Substitutions in a minibinder against a Deinococcus pleckstrin homology domain protein

The starting design was a helical minibinder of 94 residues, modelled with its second and third helices lying against a bacterial pleckstrin homology domain-containing protein from Deinococcus.

Target sequence: MITLTFGPNTLILDVMGLDRLWSLKSHLELPLSHIQQVRVEEQAAIPWKEGLRAPGTHLPGVLAAGTFYTHGRKVFADIREGQPALVLELHHESYDQLIFQTDDLQADLLRIREALPS

Starting binder: PKEVEKVYEEYLEVYKKLAKVIKKLIKESKKFSKEEKESMRLHLKAQKYGAKTYIKDYRENPEEYYEEYLKLFKKMLKNAKKILKILRKILKNQ

In silico complex, binder last:
């Protein structure tokens, strides 16, 4: 579970609880200008069948936590699979994509969209 | 060429230690909720599942993607050691 905090020009993602241990990350911070797209993935999953070699913690159909390399992209995930998640497509960052879940996913989707440059 | 197998065996030893600490935390800790203890169980299962899957895939074609598997197992080992260190501190401070 991730909690979002909005600074003047930044987005801060705090990893909550034991997910900090499983992902080996407690905190991510990025400029809002580095977010190319935000969307909801209704059935979040990390693809595992196509030669994926992932150092993150993955139990397919259940959970994914940490850093994953999929389709030539670096992804940070903190999700229960098969449930809705927020996806951030990034540029100018070490991660190409962040996929995660929050307490109020639709509210956070709108907050991010309102914060992005038009 | 046999470095992947050595790293994998080292990972299995760390995994055994990790499993013991997690089982002890689940049994004895008063700090963790039922949901947090279930998270511990699931992550232990995920660690074992990943290791078994990757070593099986490596062994089917050891020459193909050797360097990628070596990097993967080294990272898995490093991550497992970090998790073990943190959980041992938590267990000690109860």
């Amino acid at each position: 579970m991730i909690t979002l905090t909005f600074g003047p020009n930044t987005l801060i993602l705090d990893v909550m609880g034991l997910d900090r241990l499983w992902s080996l990350k407690s905190h991510l911070e990025l400029p809002l200008s580095h977010i190319q797209q935000v969307r909801v993935e209704e059935q979040a999953a990390i693809p595992w069948k196509e030669g994926l070699r992932a150092p993150g913690t993955h139990l397919p159909g259940v959970l994914a936590a940490g850093t994953f390399y999929t389709h030539g992209r670096k992804v940070f995930a903190d999700i229960r699979e098969g449930q809705p998640a927020l996806v951030l497509e990034l540029h100018h960052e070490s991660y190409d994509q962040l996929i995660f879940q929050t307490d109020d996913l639709q509210a956070d989707l709108l907050r991010i969209r309102e914060a992005l440059p038009s | 060429p046999k470095e992947v197998e050595k790293v994998y065996e080292e990972y299995l030893e760390v995994y055994k230690k990790l499993a013991k600490v997690i089982k002890k935390l689940i049994k004895e800790s008063k700090k963790f909720s039922k949901e947090e203890k279930e998270s511990m169980r699931l992550h232990l299962k995920a660690q074992k599942y990943g290791a078994k899957t990757y070593i099986k895939d490596y062994r089917e074609n050891p020459e193909e993607y050797y360097e990628e598997y070596l990097k993967l197992f080294k990272k898995m080992l490093k991550n497992a050691k970090k998790i073990l260190k943190i959980l041992r501190k938590i267990l000690k401070n109860q």

On helix 2, M40 and H43 met target W22, L42 sat against target V62 and L63, and A46 and Y49 touched target L59. Helix 3 ran from target R53 and P55 to target L21 and L24, where binder I83 rested. All structures and binding effects here are computed estimates, which only experiments could confirm. Each step was made on the best design so far, called the current lead.

The first step, E36P+Y49S, was predicted to impair binding. E36 had rested on target L18 and Y49 on target L59 and P60, and the variant could not be placed reliably. Proline may have disturbed helix 2, or serine may have been too small to replace the aromatic ring.

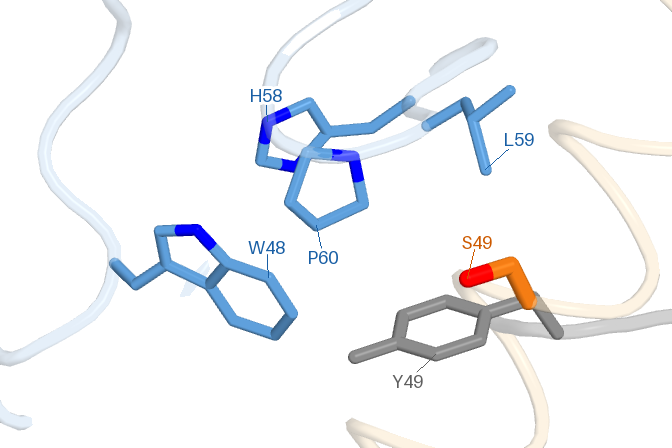
Y49S near target W48, H58, L59 and P60, with the old side chain gray, the new one orange and target residues blue. Only one of the repeated predictions is pictured each time, with dashes for its possible hydrogen bonds; the text follows the consensus of the predictions, so the two can differ.

With E36K+L42P, predicted affinity was far lower. No dependable arrangement emerged once the side chains facing target L18, V62 and L63 were replaced. Proline at 42 is the natural suspect, since it removes a hydrophobic side chain and a helical hydrogen bond, but it was not tried alone.

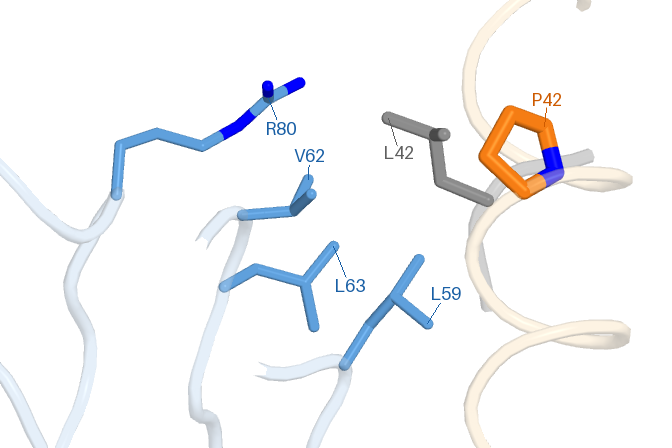
L42P laid onto the earlier design's pose, with target L59, V62, L63 and R80.

H43V+N79A left predicted affinity about the same and was not kept. Valine retained histidine's contacts with target W22 and T57, while alanine only grazed target L24 and P55, where asparagine had leaned on L24. Neither original polar group seemed essential.

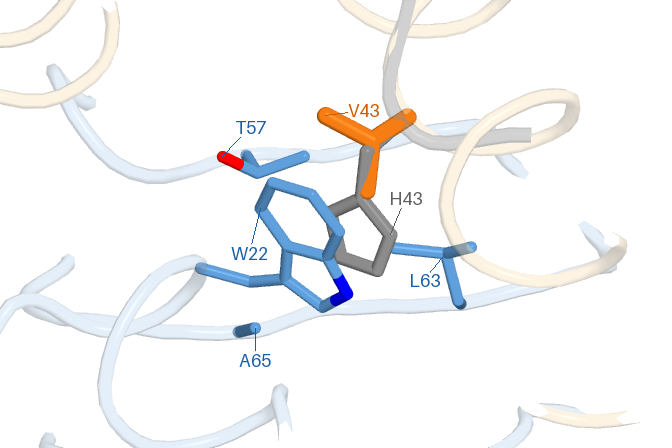
H43V with target W22, T57, L63 and A65.

I83L+L87R was predicted to impair binding severely. Both original helix 3 residues had touched target L21, with I83 also reaching target L24, and the variant's placement was uncertain. Arginine's charge probably suited this oily patch poorly, though the altered branching at 83 may also have mattered.

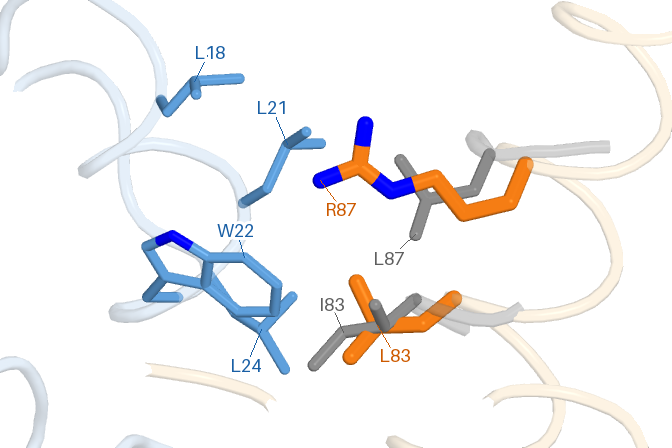
I83L+L87R beside target L18, L21, W22 and L24.

A46L+Y54M gave much lower predicted affinity, with no trustworthy model of the complex. A46 had sat against target L59, and Y54 had hydrogen bonded to the backbone of target A54. Leucine may have crowded a close approach, and methionine has no hydroxyl to make that bond.

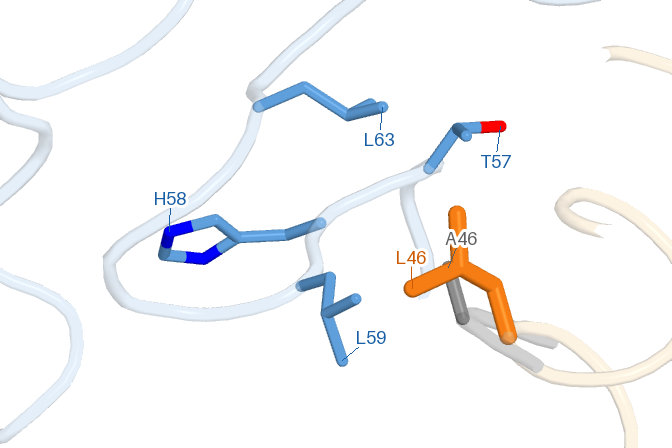
A46L with target T57, H58, L59 and L63.

A46G+Q47F was predicted to improve binding and became the current lead. Glycine traded alanine's packing on target L59 for light contact along target T57, H58 and L59. Where Q47 had only brushed target T57, phenylalanine lay against both T57 and W22. Extra aromatic packing is a plausible cause, as is extra room at 46, and this step could not separate them.

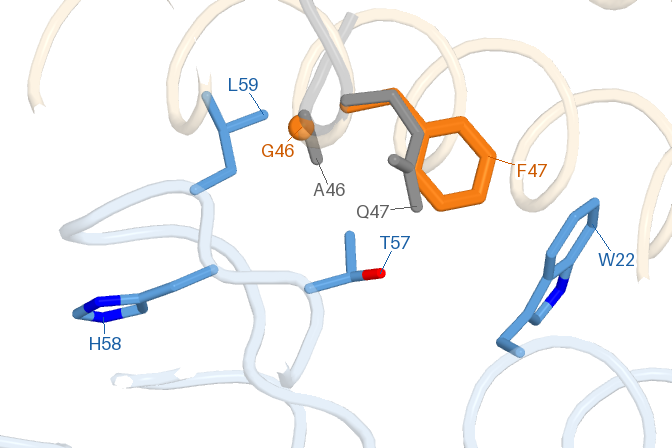
A46G+Q47F near target W22, T57, H58 and L59.

Predicted affinity was higher with Y65K+I90M, and both substitutions were carried forward. Position 65 had no persistent target contact before or after. M90 just reached target L18 and L21, which isoleucine had not, and binder K45 gained contact with target L59. These modest changes do not clearly explain the gain.

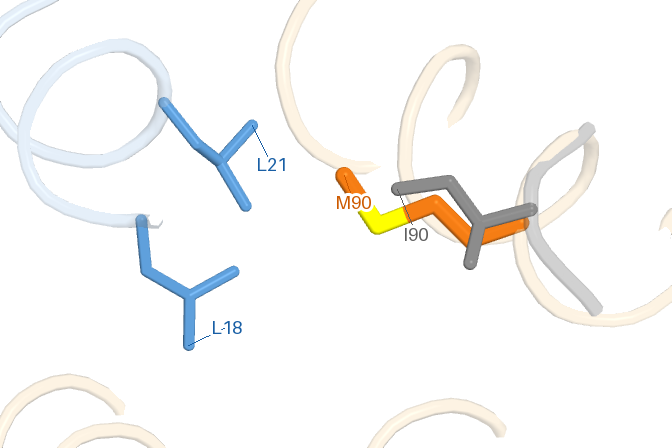
I90M with target L18 and L21.

F47K+L87M made little difference to predicted affinity, so the current lead stood. Lysine gave up the ring's contacts with target W22 and T57, while methionine kept target L21 and added W22. The binder shifted, and its H43 lost a hydrogen bond to target W22. Gains and losses may have cancelled.

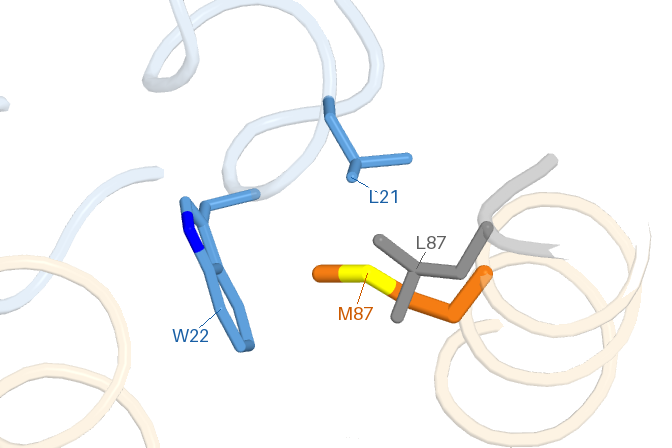
L87M beside target L21 and W22.

For F32Y+M40K, predicted affinity was far lower, and the binder found no convincing position. F32, in a binder loop, had touched target L18, and M40 had covered target L18 and W22. Burying a lysine charge against those hydrophobic side chains would probably be costly.

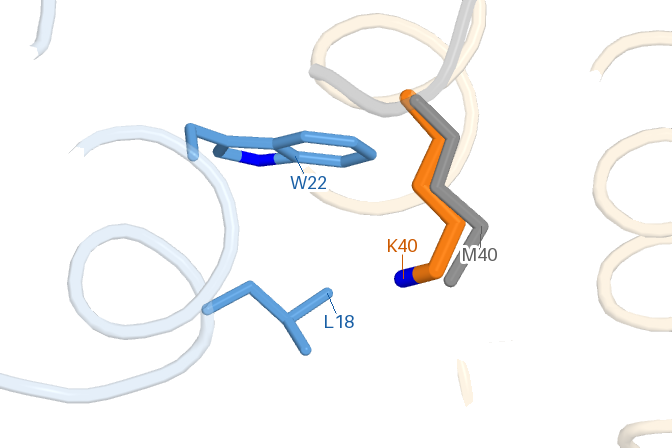
M40K with target L18 and W22.

M40E+I86F was predicted to impair binding. Glutamate still touched target L18 and hydrogen bonded to target W22, but it brought a negative charge close to target D19, and binder S39 lost its own bond to W22. F86 lay on target L21 as isoleucine had. Charge repulsion and poorer hydrophobic cover at 40 could account for the loss.

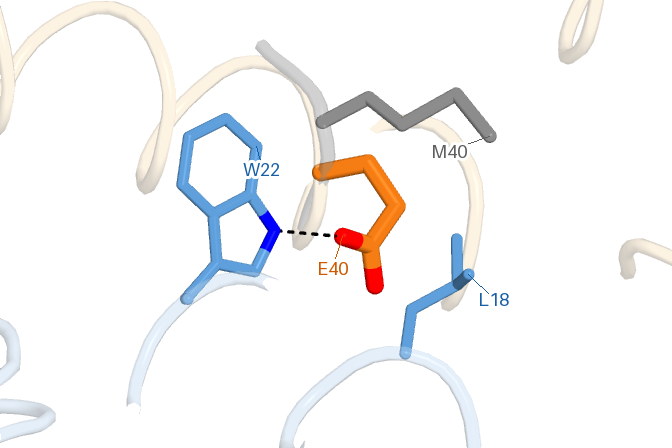
M40E with target L18 and W22.

After F32Y+M40F, predicted affinity was essentially unchanged, and the pair was set aside. Phenylalanine preserved methionine's contacts with target L18 and W22, while Y32 only skimmed L18. Because F32Y had also accompanied M40K, the large gap between those variants came down to position 40, which evidently preferred a hydrophobic side chain to a charged one.

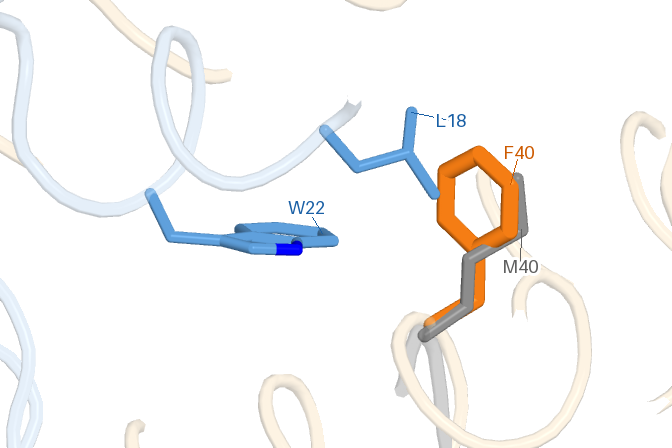
M40F with target L18 and W22.

L42Y+E68K+Y69L was predicted to impair binding greatly. Binder E68 had formed a salt bridge with target R53, and binder Y69 had rested on the same arginine. Both contacts disappeared, with K68 moving to target G72. Y42 left target L63 and spread across target I46, L59, V62 and A64 as the binder shifted. Either the charge reversal or the bulkier ring could have displaced it.

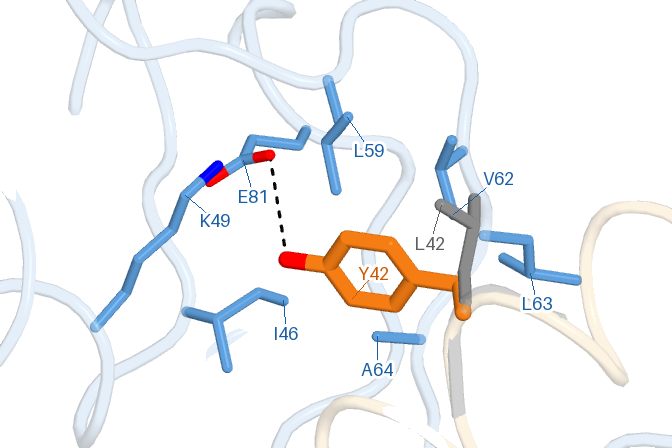
L42Y with the old binder laid onto the new pose, showing target I46, L59, V62, L63 and A64.

L42Y+I83L gave far lower predicted affinity. Tyrosine again lost target L63, this time touching target T57, V62 and A64, and L83 exchanged target L24 for W22. Binder Y54 also lost its bond to the backbone of target A54. Each substitution had now appeared in two large losses, which suggested a need for particular shapes without isolating either.

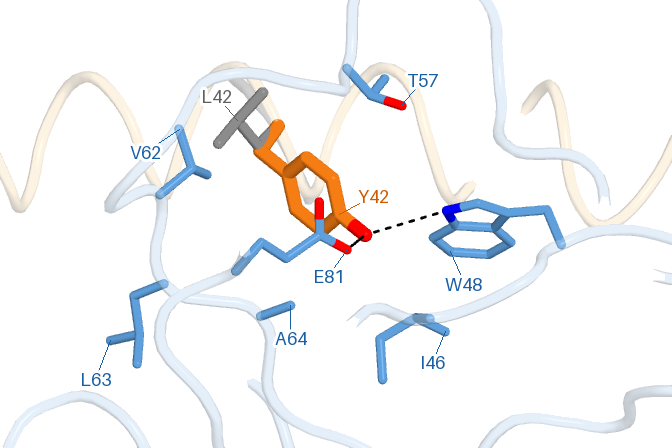
L42Y with the old binder laid onto the new pose, showing target T57, V62, L63 and A64.

L72I+I83V was predicted to leave binding much as it was, and was not adopted. I72 kept target A54 but swapped target R53 and P55 for L52. Valine held both target L21 and L24, perhaps because it branches next to the backbone like isoleucine, whereas leucine branches farther out.

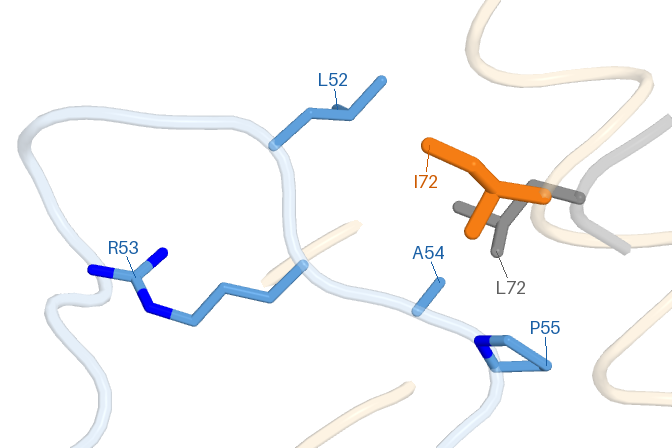
L72I near target L52, R53, A54 and P55.

With L72I+K75E, predicted affinity was higher, making this the current lead. I72 again left target R53 and P55, now meeting target L52, A54 and Y69. E75 stayed on target P55 but lacked lysine's hydrogen bond to target Y69. The previous step hints that K75E contributed, perhaps by letting I72 reach that ring, although I83V clouds the comparison.

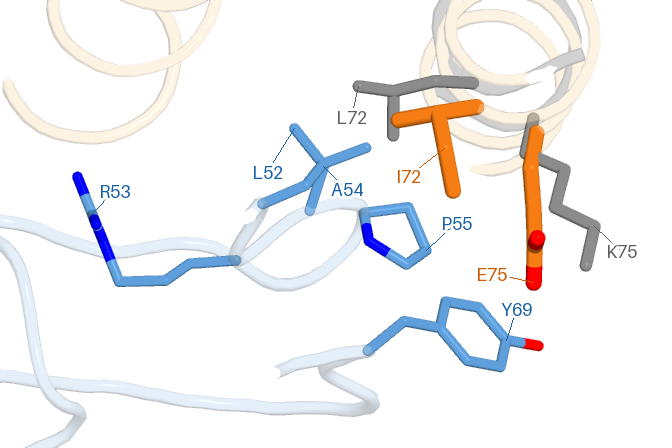
L72I+K75E with target L52, R53, A54, P55 and Y69.

G50S+N79R lowered predicted affinity. Serine hydrogen bonded to the backbone of target H58, which glycine had hardly reached. Arginine kept target L24 and added bonds to target T57 and the backbone of target W22, while binder F47 lost contact with T57. The new bonds may not have repaid the cost of taking polar groups out of water.

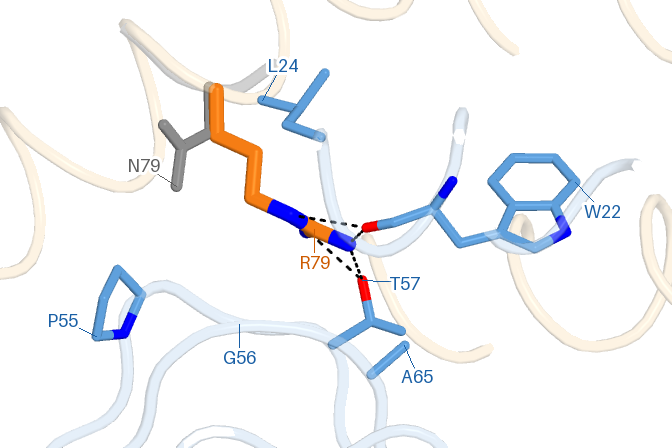
N79R among target W22, L24, G56 and T57.

H43E+F47K+E75N was predicted to improve binding, and all three entered the current lead. E43 still lay on target W22, without histidine's hydrogen bond or its contacts with target T57 and L63. K47 abandoned target W22 and T57. N75 left target P55 to rest on target Y69 and bond to the backbone of target T67. The binder shifted, its L42 forming a hydrogen bond between backbones with target L63, and its T53 and D57 reaching target L52. The gain may reflect this new seating more than any single side chain.

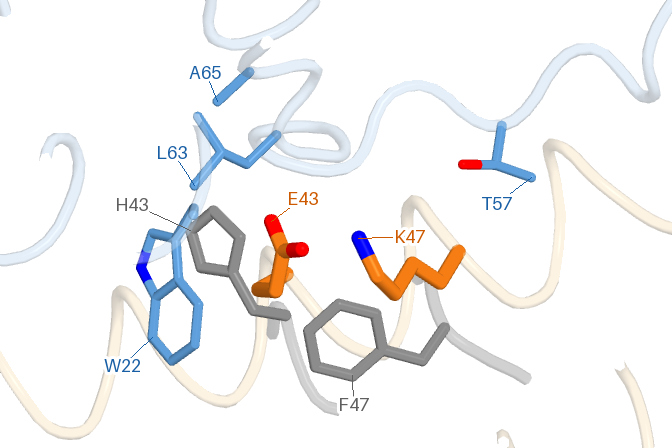
H43E+F47K near target W22, T57, L63 and A65.

Predicted affinity was much lower for I22F+Y69W+I83L. Binder F22 touched target W22 as isoleucine had, and binder W69 lost tyrosine's faint contact with target L52. Position 83 moved from target W22 and L24 to L21 and W22, while binder L87 lost target L21 and binder F32 lost target L18. Leucine at 83 may again have unsettled this patch, though two larger rings came with it.

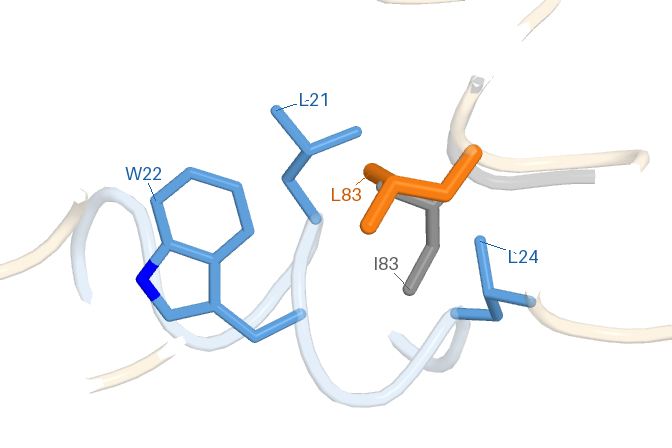
I83L with target L21, W22 and L24.

The best design overall came from the H43E+F47K+E75N step. Relative to the start it carried H43E+A46G+Q47K+Y65K+L72I+K75N+I90M, with far higher predicted affinity and a confidently modelled interface.

Final binder: PKEVEKVYEEYLEVYKKLAKVIKKLIKESKKFSKEEKESMRLELKGKKYGAKTYIKDYRENPEEKYEEYLKIFKNMLKNAKKILKILRKMLKNQ

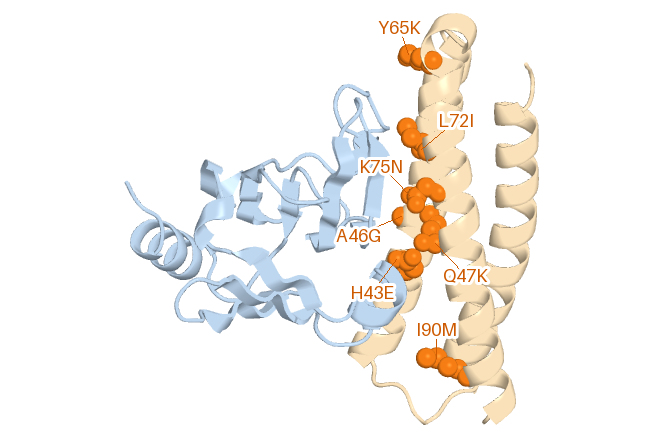
The whole final complex, with the target pale blue, the binder pale orange and side chains that differ from the start as orange spheres.

The predictions favor hydrophobic cover over target L18, L21, W22 and L24. On the binder, that means methionine or phenylalanine at 40 and isoleucine or valine at 83, supported by I22, F32, I86 and L87, with S39 hydrogen bonding to target W22. They also favor leucine at 42 beside target L63 and a very small residue at 46. In the final arrangement, binder Y49, T53 and Y54 covered target W48, while I72 and N75 met target Y69 and the asparagine bonded to the target backbone.

The changes to avoid, judging from combined substitutions, are charge at binder positions 40 and 87, proline in helix 2, tyrosine at 42, and leucine at 46 or 83. Extra hydrogen bonds alone did not ensure higher predicted affinity, and the favored designs all kept the patch around target W22 covered.